The starting design is a 65-residue minibinder that lays two helices against a response regulator receiver domain-containing protein from Bauldia litoralis.

Target: MTETHGKLAIFVLEDEFIIADEIASILEDAGHSVIGPAATVEAALARLQGDAVPDVAIIDANLRGDSSLPVAERLRELKVPFCLCTGYRSNDLTSEFGEVAMVQKPVSPRAILETIRKLAPVAGGA

Starting design: MSEEEKMRIYFELLEEARELVRAGAGGEEEIARALRDFRRNPTEAALETVRRLLREMRRELARRQ

Modelled complex:
Amino acid sequence: MTETHGKLAIFVLEDEFIIADEIASILEDAGHSVIGPAATVEAALARLQGDAVPDVAIIDANLRGDSSLPVAERLRELKVPFCLCTGYRSNDLTSEFGEVAMVQKPVSPRAILETIRKLAPVAGGA
Amino acid sequence: MSEEEKMRIYFELLEEARELVRAGAGGEEEIARALRDFRRNPTEAALETVRRLLREMRRELARRQ
């Protein structure tokens, strides 16, 4: 049953299983489909080569010391809007990633769904 | 207990689970499911399940010393 502003295919990049599972369940509860979650830059890049281009992406800024910048660059090439998930606010993320939406951990259902709504194309305001 | 308090408790439990997993405790899939169930339906039974699993994880780490 469709009960949201429109179903989106949302790509998730997050290396912590508990966080990835939580994000996926929040998005699915809201009526969206989840691509991934992917836990590494390599898995994310491989997934983004597939037939299904996501409508929006949520990516962790740092994957246990590995930068997610290559994934962000690929998403920009694909013209997929995305936000960064971060454990704290950092001006260094703007220097590395440029202007980008951010969601602070711990991720609340309200915060993540509101960010997704702002990133996705508006379907007429309803 | 208010809805705001239930969400605060949820985040505290989530952070504890993350810390225990990072410290090497097992049961990652089980605690993730219990946390999700509590977030979706924050009953006392769901809370008790999360707390029991966290205690088991803590005891596991303590036995390794």

The binder's first helix sets F11 against the target loop from P106 to S108 and L14 against target I18 and I19, while its R18 and R22 pair with target E16. The second helix covers target F17 and extends R36, R39 and R40 toward the target's acidic D21, E22 and D29. Below, residues belong to the binder unless marked as the target's.

Every structure and every effect on binding described here comes from computation, not experiment. Each mutant is built from and compared with the baseline, the best design so far.

## Mutant 1

The mutations are L to I at position 14, A to V at 17 and R to E at 40. L14 rests on target I18 and I19, A17 grazes target I18, and R40 pairs with target D29. The predicted effect is strongly negative, and no reliable pose emerges. Placing E40 opposite an acid may cause repulsion, but the three mutations cannot be separated.

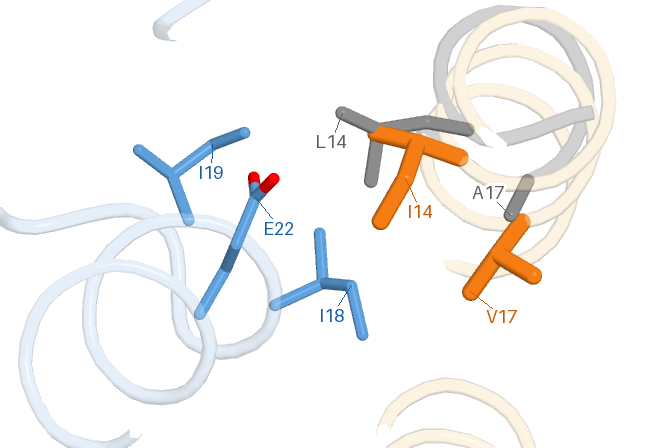
L to I at 14 and A to V at 17 near target I18, I19 and E22, with old side chains gray, new ones orange and target residues blue. Each close-up shows one of several predicted models, with close polar atoms joined by dashes; a bond that most other predictions lack is treated as absent in the text.

## Mutant 2

L to Q at position 14 replaces the leucine lying against target I18 and I19. The predicted effect is positive, and this becomes the baseline. Q14 still touches target I18 and adds a hydrogen bond to target E22, although R39 loses its salt bridge there. Glutamine probably suits a site where hydrophobic and polar surfaces meet.

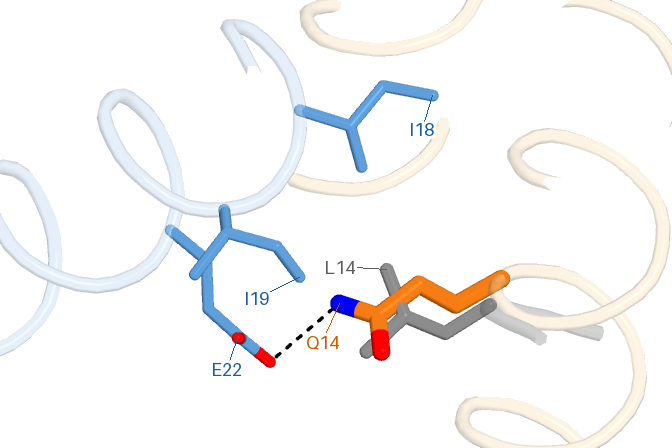
L to Q at 14 beside target I18, I19 and E22.

## Mutant 3

R to T at position 18 shortens a residue that pairs with target E16, lies along target I18 and I19, and approaches the like-charged target K105. Here the predicted effect is negative. T18 touches target E16 without a salt bridge, and V21 replaces Q14 against target I18. In this background, the arginine's lost contacts seem to go uncompensated.

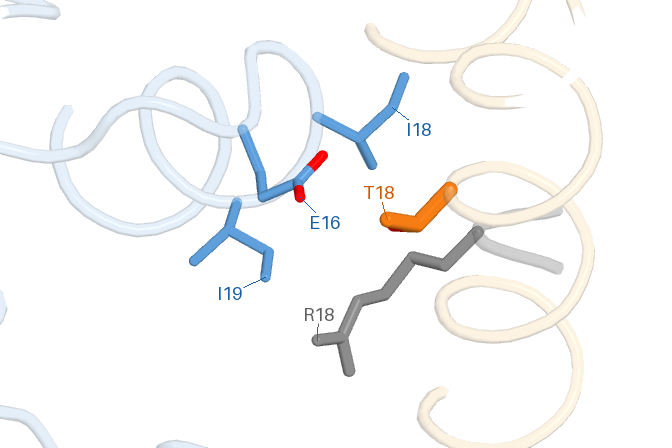
R to T at 18 with target E16, I18 and I19.

## Mutant 4

This mutant combines A to L at position 17, at the edge of target I18, with R to E at 36, where arginine pairs with target D21 and touches target S25. A large negative effect is predicted, with no dependable placement. Charge reversal opposite an aspartate may contribute, as may the larger residue at 17.

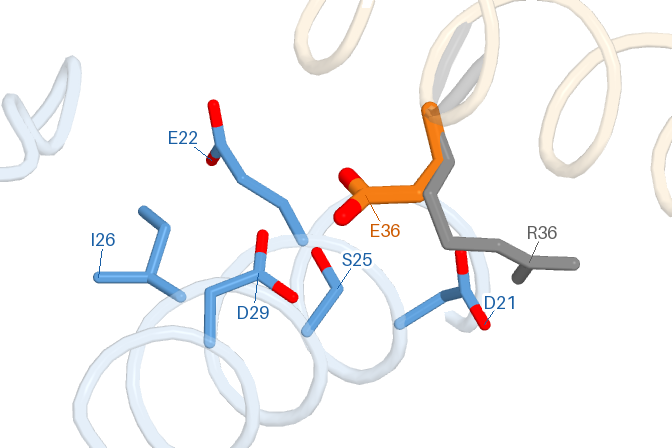
R to E at 36, overlaid on the baseline pose near target D21, E22 and S25.

## Mutant 5

F to M at position 11 comes with A to K at 32. F11 covers target P106 to S108, and A32 sits against target F17, I18 and D21. The predicted effect is sharply negative. Yet M11 keeps the loop contacts, and K32 gains a salt bridge to target D21. Q14 shifts from target I18 and E22 to the loop. These contacts do not readily explain the loss.

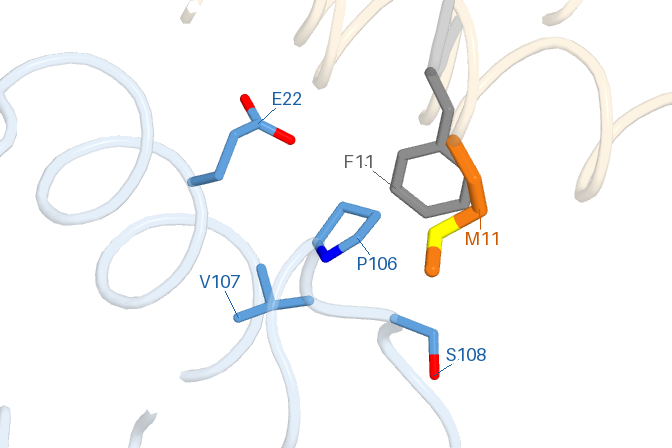
F to M at 11 against target P106, V107 and S108.

## Mutant 6

The mutations are R to I at position 18, R to Y at 22 and E to V at 28. Both arginines pair with target E16, while E28 touches target F17. The predicted effect is negative. I18 and V28 of the binder meet the target's hydrophobic patch, and Y22 touches target R64. Losing both salt bridges plausibly outweighs that packing.

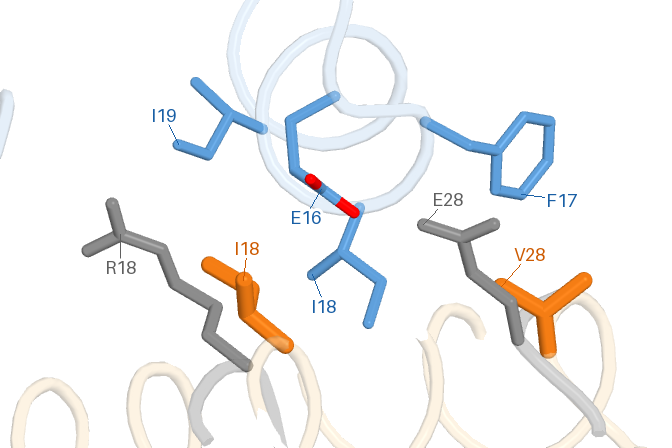
R to I at 18 and E to V at 28 around target E16 to I19.

## Mutant 7

E to I at position 28 and A to E at 32 alter two neighbors of target F17, while R to H at 40 replaces a partner of target D29. The predicted effect is strongly negative, leaving the pose uncertain. An added acid near target D21 and a lost arginine could both be costly.

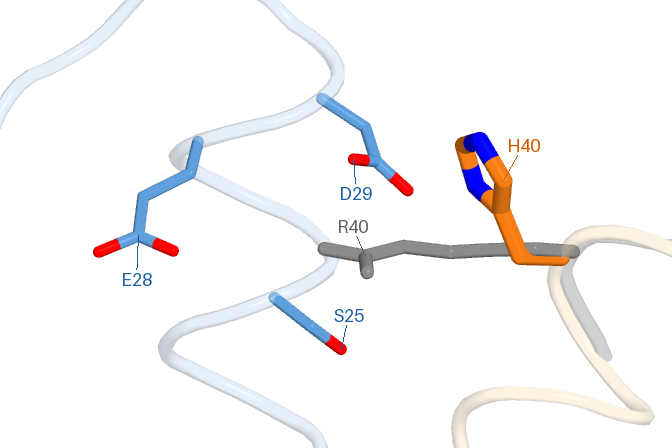
R to H at 40, overlaid on the baseline pose near target S25, E28 and D29.

## Mutant 8

Here F to L at position 11 joins E to G at 28 and I to Y at 31. F11 covers the target loop, E28 touches target F17, and I31 skims target I18. The predicted effect is roughly neutral, so the baseline stays. L11 holds target P106 and S108, G28 and Y31 make little contact, and Q14 moves its hydrogen bond to the backbone of target V107. Gains and losses may cancel.

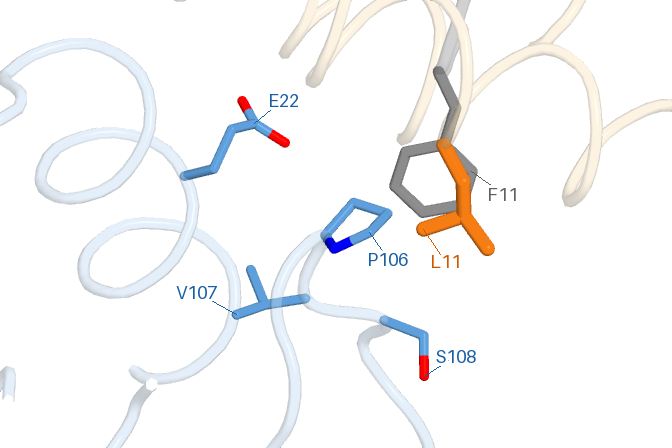
F to L at 11 beside target P106, V107 and S108.

## Mutant 9

A to L at position 17, on its own, enlarges a residue that only brushes target I18. The predicted effect is large and negative. L17 gains no real contact, F11 loses target V107, and Q14 turns from target I18 and E22 toward the loop. The extra bulk may disturb how the helix sits.

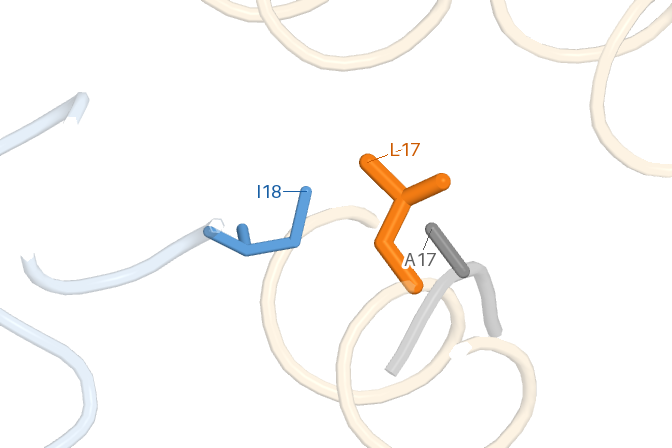
A to L at 17 next to target I18.

## Mutant 10

The mutations are R to Q at position 18, E to Q at 28 and A to L at 32. R18 pairs with target E16, and the other two lie against target F17. A strongly negative effect is predicted, without a trustworthy pose. Crowding at 32 and the lost charge at 18 are possible causes.

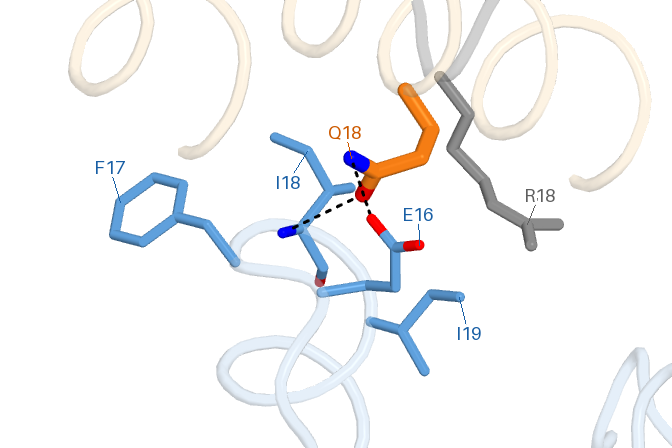
R to Q at 18 among target E16, F17, I18 and I19.

## Mutant 11

F to Y at position 11 adds a hydroxyl to the ring on the target loop, and E to W at 29 enlarges a neighbor of target F17. The predicted effect is heavily negative. Y11 nevertheless forms hydrogen bonds to target E22 and the target V107 backbone, and W29 retains target F17. The contacts leave this result unexplained.

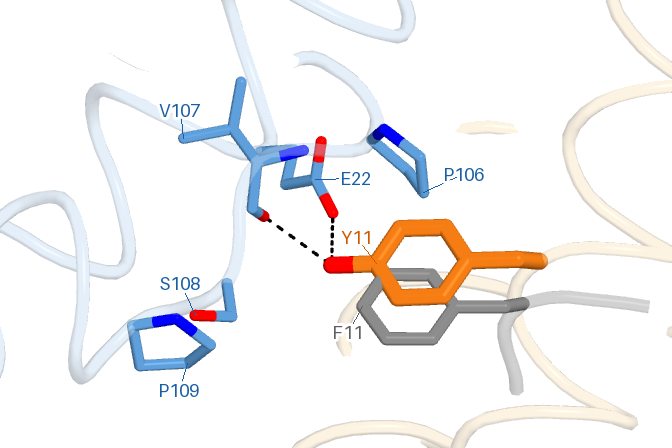
F to Y at 11 with target E22 and P106 to P109.

## Mutant 12

This mutant carries F to L at position 11, E to K at 28 and F to Y at 38. F11 lies on the target loop, E28 meets target F17, and F38 has no lasting target contact. The predicted effect is positive, and all three enter the baseline.

As in mutant 8, L11 touches target P106 and S108, M7 reaches target P109, and Q14 trades target E22 for the backbone of target V107. That arrangement also appears in a neutral mutant, so it may not be enough alone. K28 stays on target F17, and its charge may suit this acidic surface. Y38 still makes no steady contact.

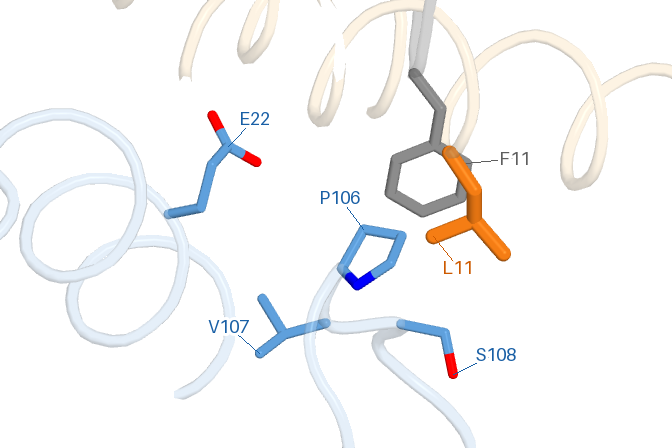
F to L at 11 near target E22, P106, V107 and S108.

## Mutant 13

L to M at position 11, on target P106 and S108, accompanies R to I at 39. In this baseline, R39 bridges target E22 and D29, hydrogen-bonds to target S25, and touches target I26 and P109. The predicted effect is strongly negative, and the binder cannot be placed reliably. Isoleucine cannot supply those polar bonds, which is a likely cause.

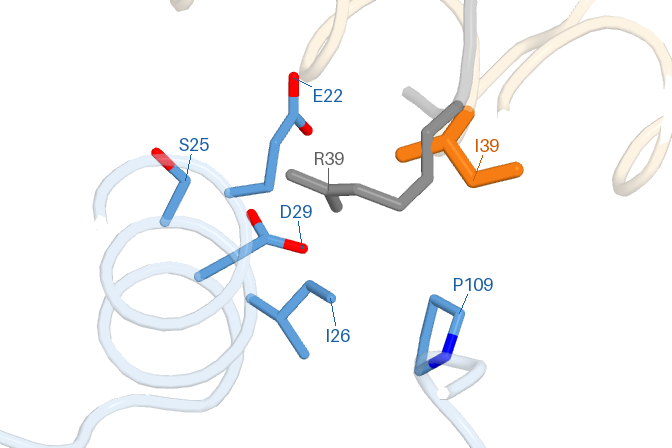
R to I at 39 amid target E22, S25, I26, D29 and P109.

## Mutant 14

E to D at position 15 shortens a residue grazing target P106, and R to T at 39 replaces the partner of target E22 and D29. Again a large negative effect is predicted, with an unresolved pose. The loss of R39, shared with mutant 13, suggests that its reach and charge matter.

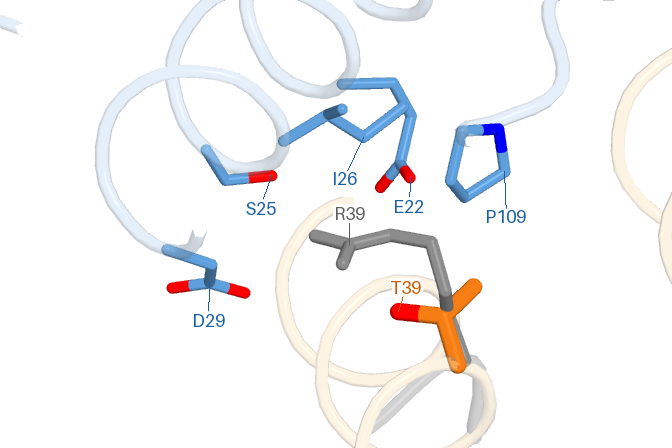
R to T at 39, overlaid on the baseline pose near target E22, S25 and D29.

## Mutant 15

R to D at position 18 reverses the charge facing target E16, while A to H at 32 puts a ring where alanine meets target F17 and D21. The predicted effect is sharply negative, and no convincing pose results. Repulsion at 18, crowding at 32 or both may be responsible.

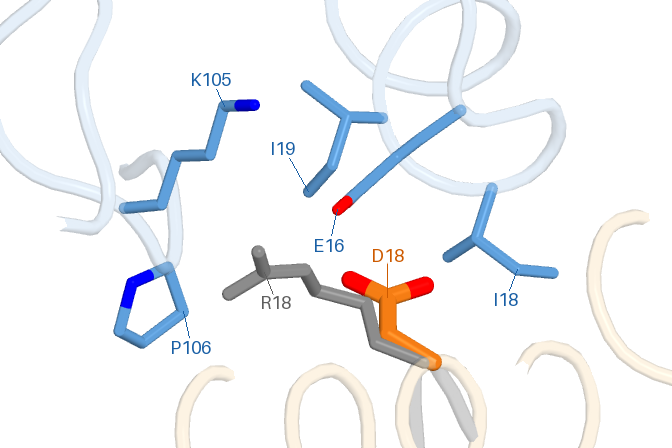
R to D at 18, overlaid on the baseline pose near target E16, I19 and K105.

## Mutant 16

The mutations are Y to W at position 10, E to N at 29 and R to E at 40. Y10 hydrogen-bonds to target E22, E29 touches target F17, and R40 pairs with target D29. Their predicted effect is strongly negative, with the placement in doubt. As in mutant 1, charge reversal at 40 is a suspect but is not isolated.

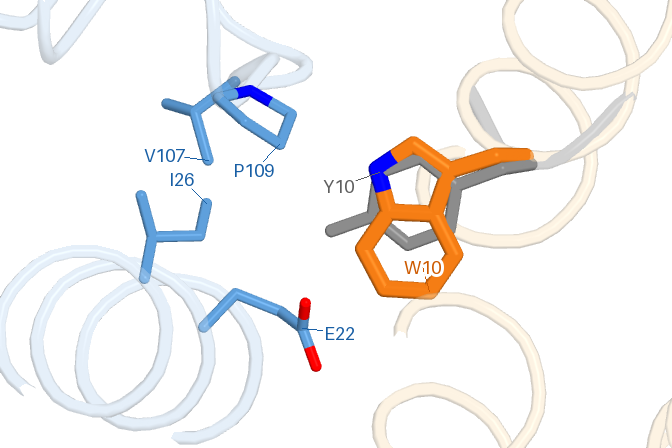
Y to W at 10, overlaid on the baseline pose near target E22, I26, V107 and P109.

## Mutant 17

E to V at position 15 comes with R to T at 18. E15 scarcely reaches target P106, while R18 pairs with target E16 and lies against target I18, I19 and the like-charged K105. The predicted effect is positive, and both mutations are kept. V15 settles on target P106, T18 touches target E16, and L35 now meets target E22.

T18 alone is unfavorable in mutant 3, so context matters. New packing by V15 and relief from target K105 may now offset the lost salt bridge, though the baseline has also changed in between.

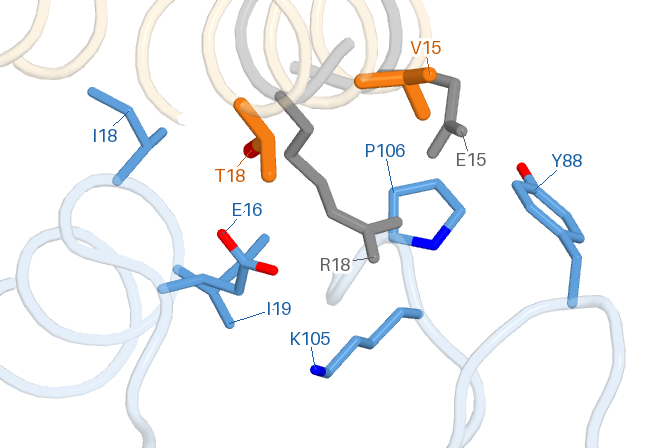
E to V at 15 and R to T at 18 with target E16, Y88, K105 and P106.

## The design and its target

Mutant 17 is the best design overall, with a large positive predicted effect relative to the start. It carries L11, Q14, V15, T18, K28 and Y38, and its interface is modelled with confidence.

Final design: MSEEEKMRIYLELQVEATELVRAGAGGKEEIARALRDYRRNPTEAALETVRRLLREMRRELARRQ

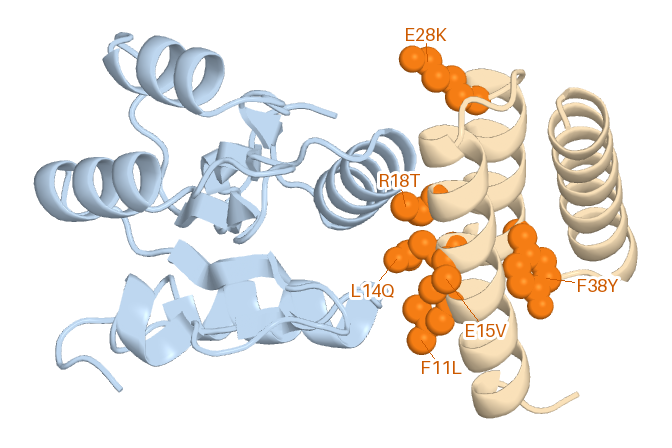
The whole final complex, with the target pale blue, the binder pale orange and side chains that differ from the start as orange spheres.

The predictions favor long, positively charged side chains at binder positions 36, 39 and 40, facing target D21, E22 and D29. Every mutant that replaces one of these arginines fares much worse, although each carries other mutations too. The best design also keeps R22 paired with target E16 and Y10 hydrogen-bonded to target E22.

Along the target loop from P106 to P109, the predictions favor moderately sized hydrophobic residues at 7, 11 and 15, with glutamine at 14 bonding to the backbone. Position 28, on target F17, accepts lysine, and threonine at 18 is favored only in combination.

Position 17, beside target I18, is best left as alanine, and probably so is 32, though it is never mutated alone. The predictions argue against bulk at those two sites, against acids facing the target's acids, and against assuming that an extra hydrogen bond or salt bridge makes a better design.